The surface this binder covered on XBOS34, a plant E3 ubiquitin ligase, was built from cysteine-bearing loops, a strand near the C-terminus and helical stretches earlier in the chain. The binder was a 76-residue miniprotein with two helices and two strands. Every structure and outcome here was computed, and none was tested in the lab.

The target sequence: MARLHQRMNSMQMTLEACMDMQLELQRSVRQEVSAALNWQSRLAEYFVPDESNLKYVRNGVCCLCRDAKIDSLLYRCGHMCACSKCAQKLLEGRVKCPMCRAPVIEVTPAYSIQ

The starting binder: GPLPYSNEAFDEALDFLRRALEKIKDKNSPAYKAALAQFNLISEIRSGKRPPQNGDILLLADPDGKFRPVRIERPQ

Computed backbone of the complex, before any changes:
Amino acid sequence: MARLHQRMNSMQMTLEACMDMQLELQRSVRQEVSAALNWQSRLAEYFVPDESNLKYVRNGVCCLCRDAKIDSLLYRCGHMCACSKCAQKLLEGRVKCPMCRAPVIEVTPAYSIQ
Amino acid sequence: GPLPYSNEAFDEALDFLRRALEKIKDKNSPAYKAALAQFNLISEIRSGKRPPQNGDILLLADPDGKFRPVRIERPQ
């Protein structure tokens, strides 16, 4: 019992360190690339979903039911725009991603780390 | 209206990381090593060689174009 709890605590500490590294990567790389290429601004210009979808997704809310939090990642495109329940309906109904129209092959639980 | 759809999130992440790897001068820096690890991980996921696995942390763009970490949670 003590070894299992210690292993679980160690895994959590490792994940937290990985998360901190990812946030540092995002900040460092974003500063270098976005300053030179204006990359974030250009991505925003090319992102053209339905305005209501964008409004909800920006607030972390499923763009389909407009109520539940986004907690899924659509595979293969990688978008997070729907809750798991609605994303499963997309998969079962063979409906394409609302953001990019790529086929939805699998729905993976996921969450954005603040 | 006649609005273009966005690119796939993994493709945008790979393009972002590729440009970052080109711009980071110190290839021994933590930022370079982290960017390379992310590029390789997302490349394998995007190609279908490796599905997203529990505990993966993926650097993906939000709708505003800002990149942030996403944690994959699969029940085991």
């Amino acid at each position: 019992m003590a070894r299992l709890h210690q292993r679980m605590n160690s895994m959590q500490m490792t994940l937290e360190a990985c998360m901190d590294m990812q946030l540092e990567l995002q900040r460092s790389v974003r500063q270098e690339v976005s300053a030179a290429l204006n990359w974030q601004s250009r991505l925003a210009e090319y992102f053209v979903p339905d305005e209501s979808n964008l409004k909800y997704v920006r607030n972390g809310v499923c763009c389909l039911c407009r109520d539940a939090k986004i907690d899924s990642l659509l595979y293969r495109c990688g978008h997070m725009c729907a809750c798991s329940k609605c994303a499963q309906k997309l998969l079962e109904g063979r409906v394409k991603c609302p953001m990019c129209r790529a086929p939805v092959i699998e729905v993976t639980p996921a969450y954005s780390i603040q | 209206g006649p609005l273009p759809y966005s690119n796939e999130a993994f493709d945008e992440a790979l393009d972002f990381l590729r440009r970052a790897l080109e711009k980071i001068k110190d290839k021994n820096s933590p930022a370079y090593k982290a960017a390379l690890a992310q590029f390789n991980l997302i490349s394998e996921i995007r190609s279908g060689k490796r599905p997203p696995q529990n505990g993966d942390i993926l650097l993906l763009a939000d709708p505003d174009g800002k990149f942030r970490p996403v944690r994959i949670e699969r029940p085991q």

At the outset, the binder's Ala9 and Phe10 made backbone hydrogen bonds with the target's Cys77, while its C-terminal stretch paired with the target's backbone from Pro109 to Ile113. Each new design was made from the best design so far and compared with it.

As a result of E8P, the first design gained predicted affinity. The binder's Glu8, in the loop before the first helix, had rested against the target's Cys77 and Ala102, and proline kept only Cys77. Its ring restricts the backbone, which may have steadied the neighboring hydrogen bonds. A close approach between two positive charges, the binder's Arg46 and the target's Arg76, also disappeared. E8P was carried forward.

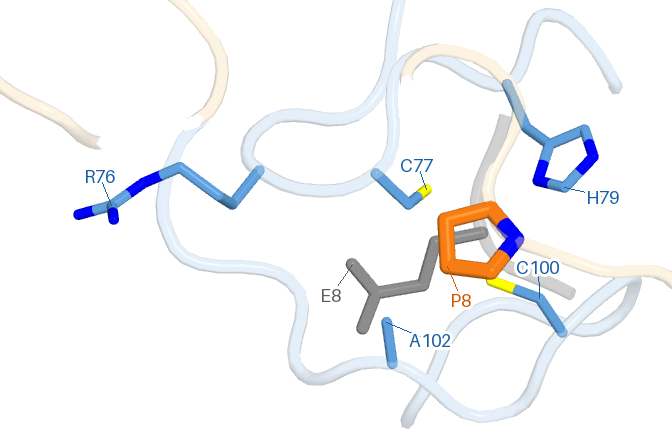
E8P near the target's Arg76, Cys77 and His79, with the old side chain in gray, the new one in orange and target residues in blue. In every panel, a dashed line is a polar contact in that particular model; a bond that most other predictions lack is treated as absent in the text.

After L3E, S6G, F10W and E73Q, the binder showed a loss in predicted affinity. Its Leu3 had lain against the target's Asp50 and Glu51, and glutamate, plausibly repelled by those acids, found no lasting partner. Gly6 lost a backbone hydrogen bond to the target's Met99, and Gln73 lost a hydrogen bond to Tyr111. Trp10 reached the target's Leu73, but the binder moved and the backbone pairing between position 10 and Cys77 was gone. No single substitution could be blamed.

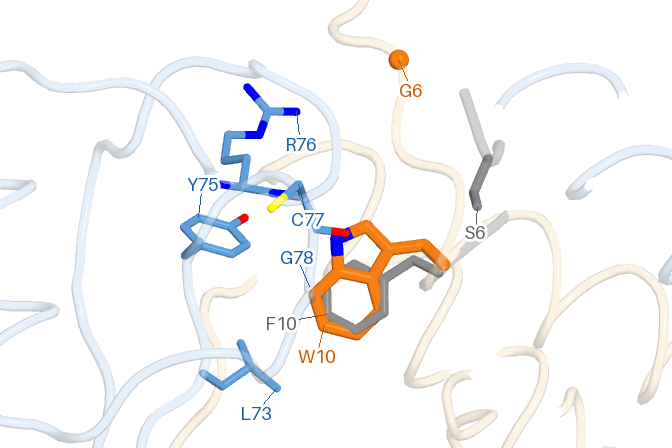
F10W and S6G, with the target's Leu73 and Tyr75 through Gly78.

In silico, affinity declined steeply with N7K, I45Q, L60F and R74Q. The binder's Gln74 could not keep arginine's salt bridge to the target's Glu106, and Gln45 held a backbone hydrogen bond to Tyr75 but gave up isoleucine's nonpolar contact with it. Either loss could have mattered. Lys7 stayed as peripheral as asparagine, and Phe60's closer fit against the target's Leu73 and Gly78 did not rescue the set.

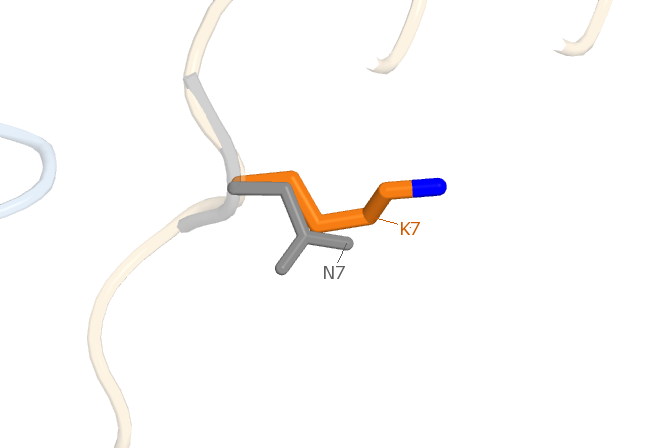
N7K, with no target residue close enough to be drawn.

The P8D variant lost affinity in the prediction. Aspartate still touched the target's Cys77, but the binder settled differently and its Ser6 lost the backbone hydrogen bond to Met99. Both acids tried here had now trailed proline, suggesting that a flexible, charged residue suited this loop poorly.

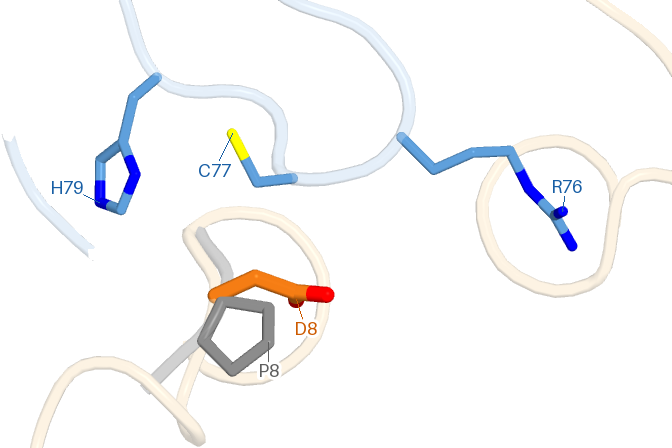
P8D beside the target's Arg76, Cys77 and His79.

Carrying I57L and E73M, the binder was predicted to hold about as well as the best design so far, which stayed in place. Leu57, on the first strand, only grazed the target's Ile113, as isoleucine had. Met73 gave up glutamate's hydrogen bond to the target's Tyr111 but still lay against Pro109 and Tyr111 and kept the backbone bond to Pro109. The acidic group therefore looked dispensable.

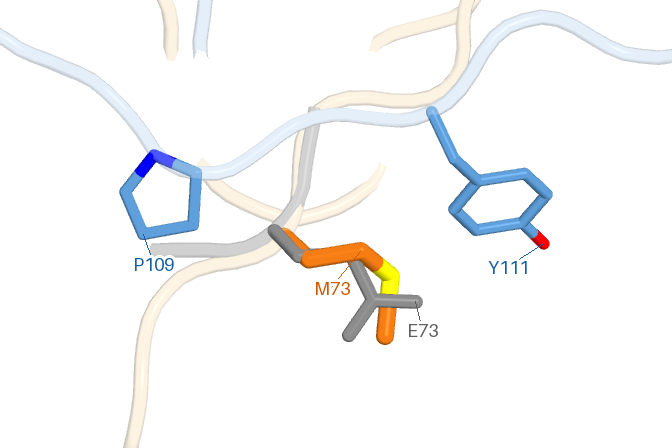
E73M with the target's Pro109 and Tyr111.

Per the model, P2Y and I57M probably lowered affinity. The binder's Tyr2 brushed the target's Pro49, where proline had had no regular partner, and the longer Met57 lay against Met11 and Ile113. However, the binder repositioned, parting its Tyr5 from the target's Cys100 and its Glu73 from close contact with Pro109. The new contacts may have come at the expense of established ones.

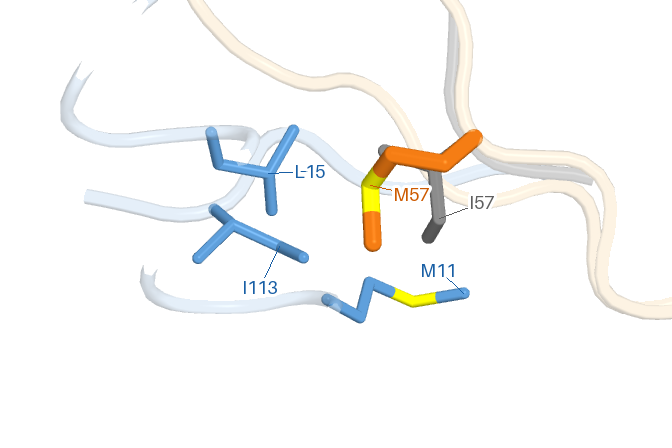
I57M with the target's Met11, Leu15 and Ile113.

With S6A, E44L, P52L and D64N came a large gain in predicted affinity. The binder's Asn64 settled against the target's Arg58, which aspartate had only skimmed in the best design so far, and Leu3 picked up Pro49. Leu52 took over proline's place against the target's Tyr75, position 44 remained away from the target, and Ala6 actually lost the backbone bond to Met99. These modest changes did not explain so large a gain, and no substitution could be credited alone. All four were carried forward.

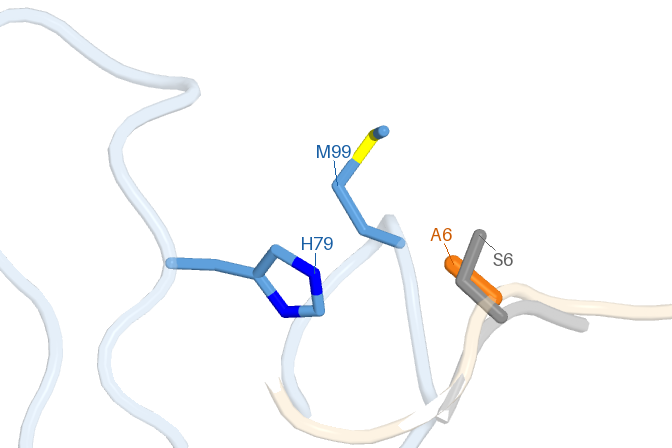
S6A near the target's His79 and Met99.

After A20P, modelled affinity fell far below that of the best design so far. The binder's Ala20 sat in the first helix with no persistent target contact. Proline reached the target's Leu25, but it lacks the backbone NH that a helix needs, and it probably distorted this one. The binder shifted, and its Leu3 left the target's Pro49.

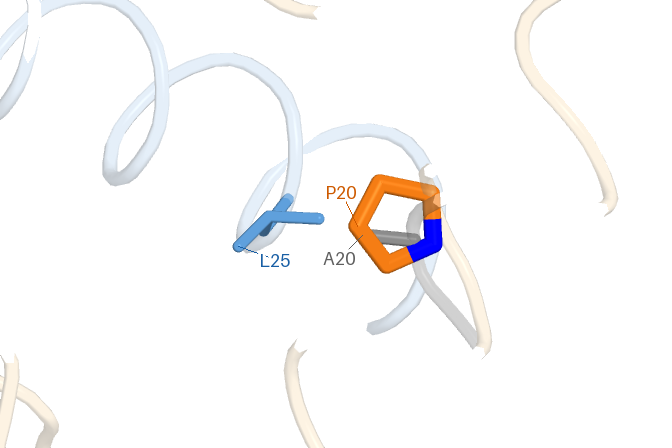
A20P beside the target's Leu25.

In silico, the P63K variant's affinity declined. Lysine in this binder loop touched the target's Val57 and Arg58 just as proline had, so the contacts alone offered no explanation. A positive charge may have been unwelcome beside a valine and an arginine.

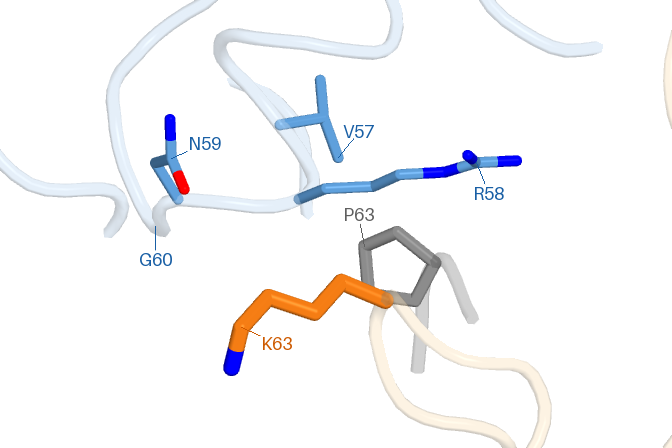
P63K with the target's Val57, Arg58, Asn59 and Gly60.

The variant with P30R and A34L roughly kept its predicted affinity and was not adopted. On the binder's second helix, Arg30 formed a new salt bridge with the target's Asp20, and Leu34 lay against Ala17 and Met21, where alanine had only brushed Met21. The binder's Leu3 lost Pro49. Seemingly favorable contacts with the target's N-terminal region thus brought no net benefit.

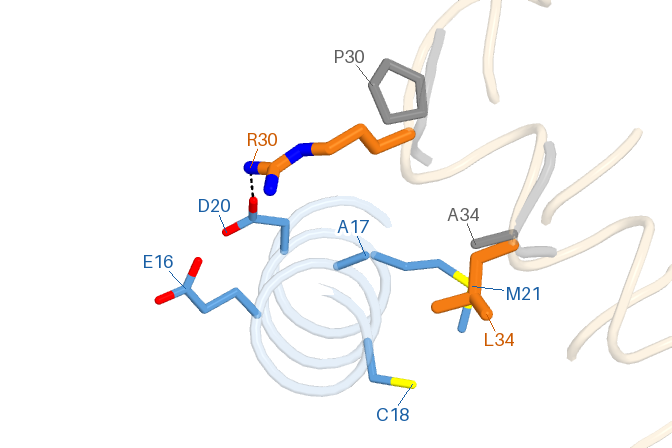
A34L and P30R with the target's Ala17, Asp20, Met21 and their neighbors.

Carrying P8Y, the binder was predicted to be no different in strength from the best design so far. Tyrosine kept proline's contacts with the target's Cys77 and Cys100 and extended to Arg76 and Ala102. The binder also moved, bringing its Arg46 near the target's Arg76 again. Wider coverage may have balanced that repulsion and the loss of rigidity, and proline stayed.

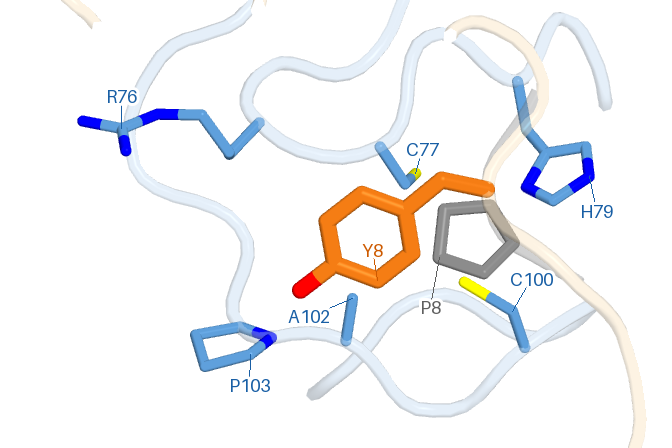
P8Y among the target's Arg76, Cys77, Cys100 and Ala102.

According to the model, P8S and R68H probably reduced affinity. On the binder's second strand, His68 made a hydrogen bond to the target's Ser112, which arginine had hardly reached. Ser8 kept the target's Cys77 but lost Cys100, and Leu3 slipped off Pro49. Serine offers neither proline's stiffness nor an aromatic surface, which made it a plausible cause, though it was not tested alone.

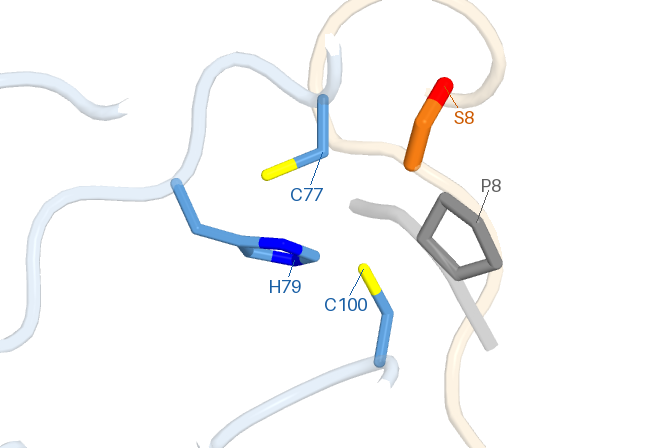
P8S with the target's Cys77, His79 and Cys100.

As a result of P8F and A34G, predicted affinity was neither gained nor lost, and the pair was set aside. The binder's Phe8 behaved much like tyrosine, keeping the target's Cys77 and adding Arg76 and Ala102, though it lost Cys100, and the two arginines again drew close. Gly34 gave up a faint contact with the target's Met21. With both leucine and glycine tolerated, position 34 seemed to contribute little.

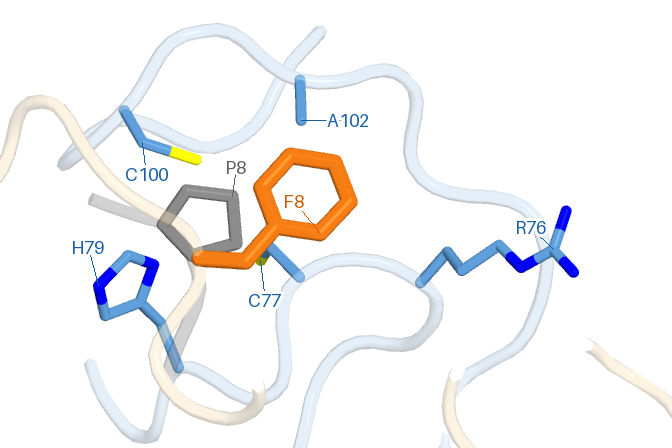
P8F with the target's Arg76, Cys77, Cys100 and Ala102.

After K23R, R46Y, S47A and L52R, the binder showed a severe loss in predicted affinity. The model could not place it reliably, so there were no new contacts to read. Beforehand, its Lys23 had touched the target's Glu32, Arg46 and Ser47 had skirted Tyr75 and Arg76, and Leu52 had rested on Tyr75. Putting a charge in that leucine's place, on a ring not far from Arg76, was one possible cause among several.

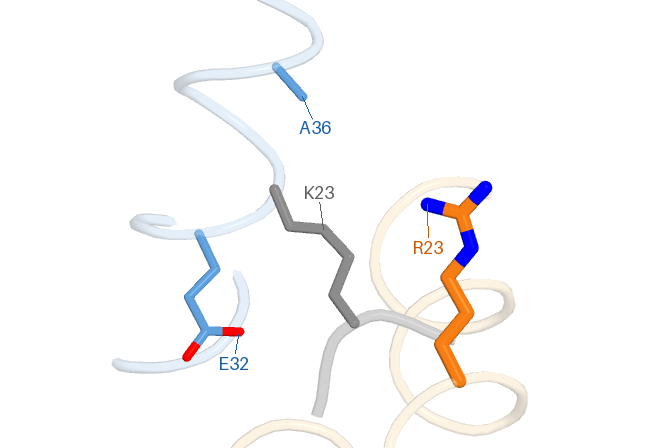
K23R laid onto the earlier design's pose, with the target's Glu32 and Ala36.

In silico, A35W and Q38T sent affinity sharply down. Neither position, both on the binder's second helix, had been in regular contact with the target in the best design so far. Thr38 stayed clear, but bulky Trp35 met the target's Gln22. The binder swung into new contacts with the target's Val29, Val33 and Leu37, while its Phe10 lost the backbone bond to Cys77 and its Leu3 lost Pro49. This looked like trading a central anchor for peripheral contacts.

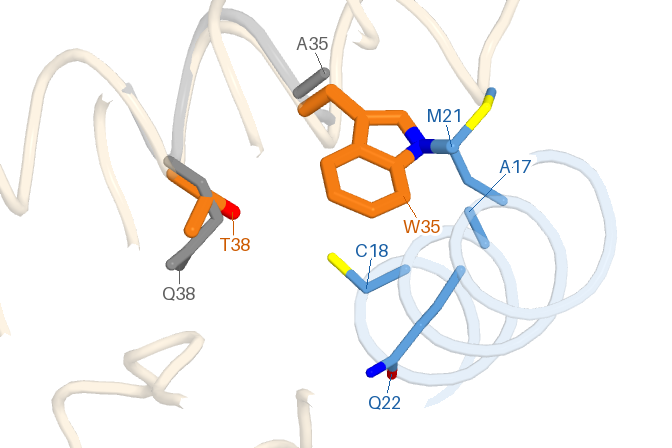
A35W and Q38T with the target's Ala17, Cys18, Met21 and Gln22.

The variant with S47A and P63F gained predicted affinity and was kept. Where the binder's Pro63 had touched only the target's Val57 and Arg58, phenylalanine nestled among Leu54, Val57, His79, Cys81 and Met99 and made a backbone hydrogen bond to Arg58. This largely nonpolar site plausibly suited an aromatic ring better than proline or lysine. Ala47, previously a serine with only glancing contacts, hydrogen-bonded through its backbone to the target's Arg76. The binder also shifted, drawing its Leu3 and Tyr5 onto Pro49. Phe63 looked the likelier contributor, but the substitutions were not separated.

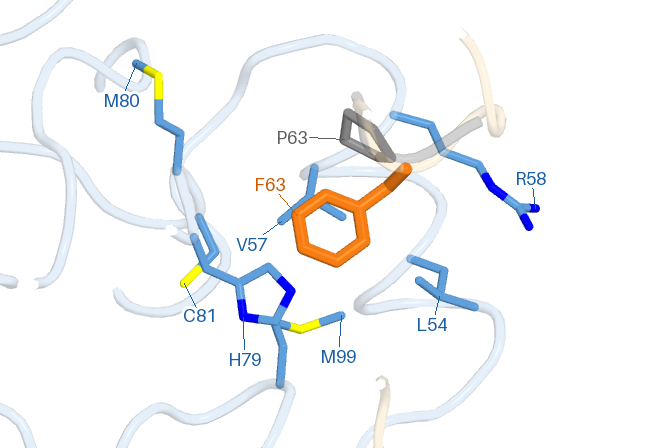
P63F among the target's Leu54, Val57, Arg58, His79, Cys81 and Met99.

That design was the best overall, carrying S6A, E8P, E44L, S47A, P52L, P63F and D64N. It had a confidently modelled interface and was predicted to bind far better than the starting binder.

The final sequence: GPLPYANPAFDEALDFLRRALEKIKDKNSPAYKAALAQFNLISLIRAGKRPLQNGDILLLADFNGKFRPVRIERPQ

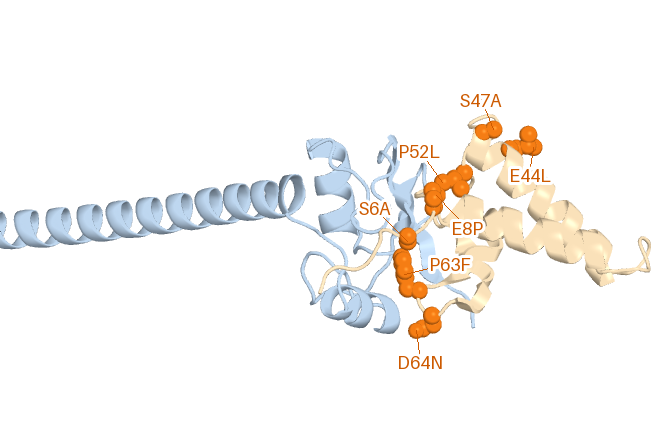
The whole final complex, with the target in pale blue, the binder in pale orange and the side chains that differ from the start as orange spheres.

The predictions favored a binder anchored on the target's Tyr75 to His79. That meant keeping the backbone bonds from binder Ala9 and Phe10 to Cys77, with proline at position 8, or an aromatic ring as an equal alternative. The target's Tyr75 was best served by nonpolar side chains, Phe10, Ile45 and Leu52. Phenylalanine at binder position 63 filled the site between the target's Leu54 and Met99, with neutral Asn64 against Arg58. The binder's Leu3 and Tyr5 covered the target's Pro49, and the small Ala6 ended up backbone-bonded to Met99. At the other end, the favored design paired binder positions 69, 71 and 73 with the target's backbone and kept Arg74 opposite Glu106, while position 73 accepted glutamate or methionine.

The predictions argued against acids at binder position 8, lysine at 63 and proline in the middle of the first helix. Less certainly, since these changes came in groups, they disfavored an acid at 3, serine at 8, bulk at 35, polar or charged residues at 45 and 52, and removing the charge at 74. Extra contacts with the target's N-terminal region never improved a design's predicted binding, and the final interface did without that region altogether.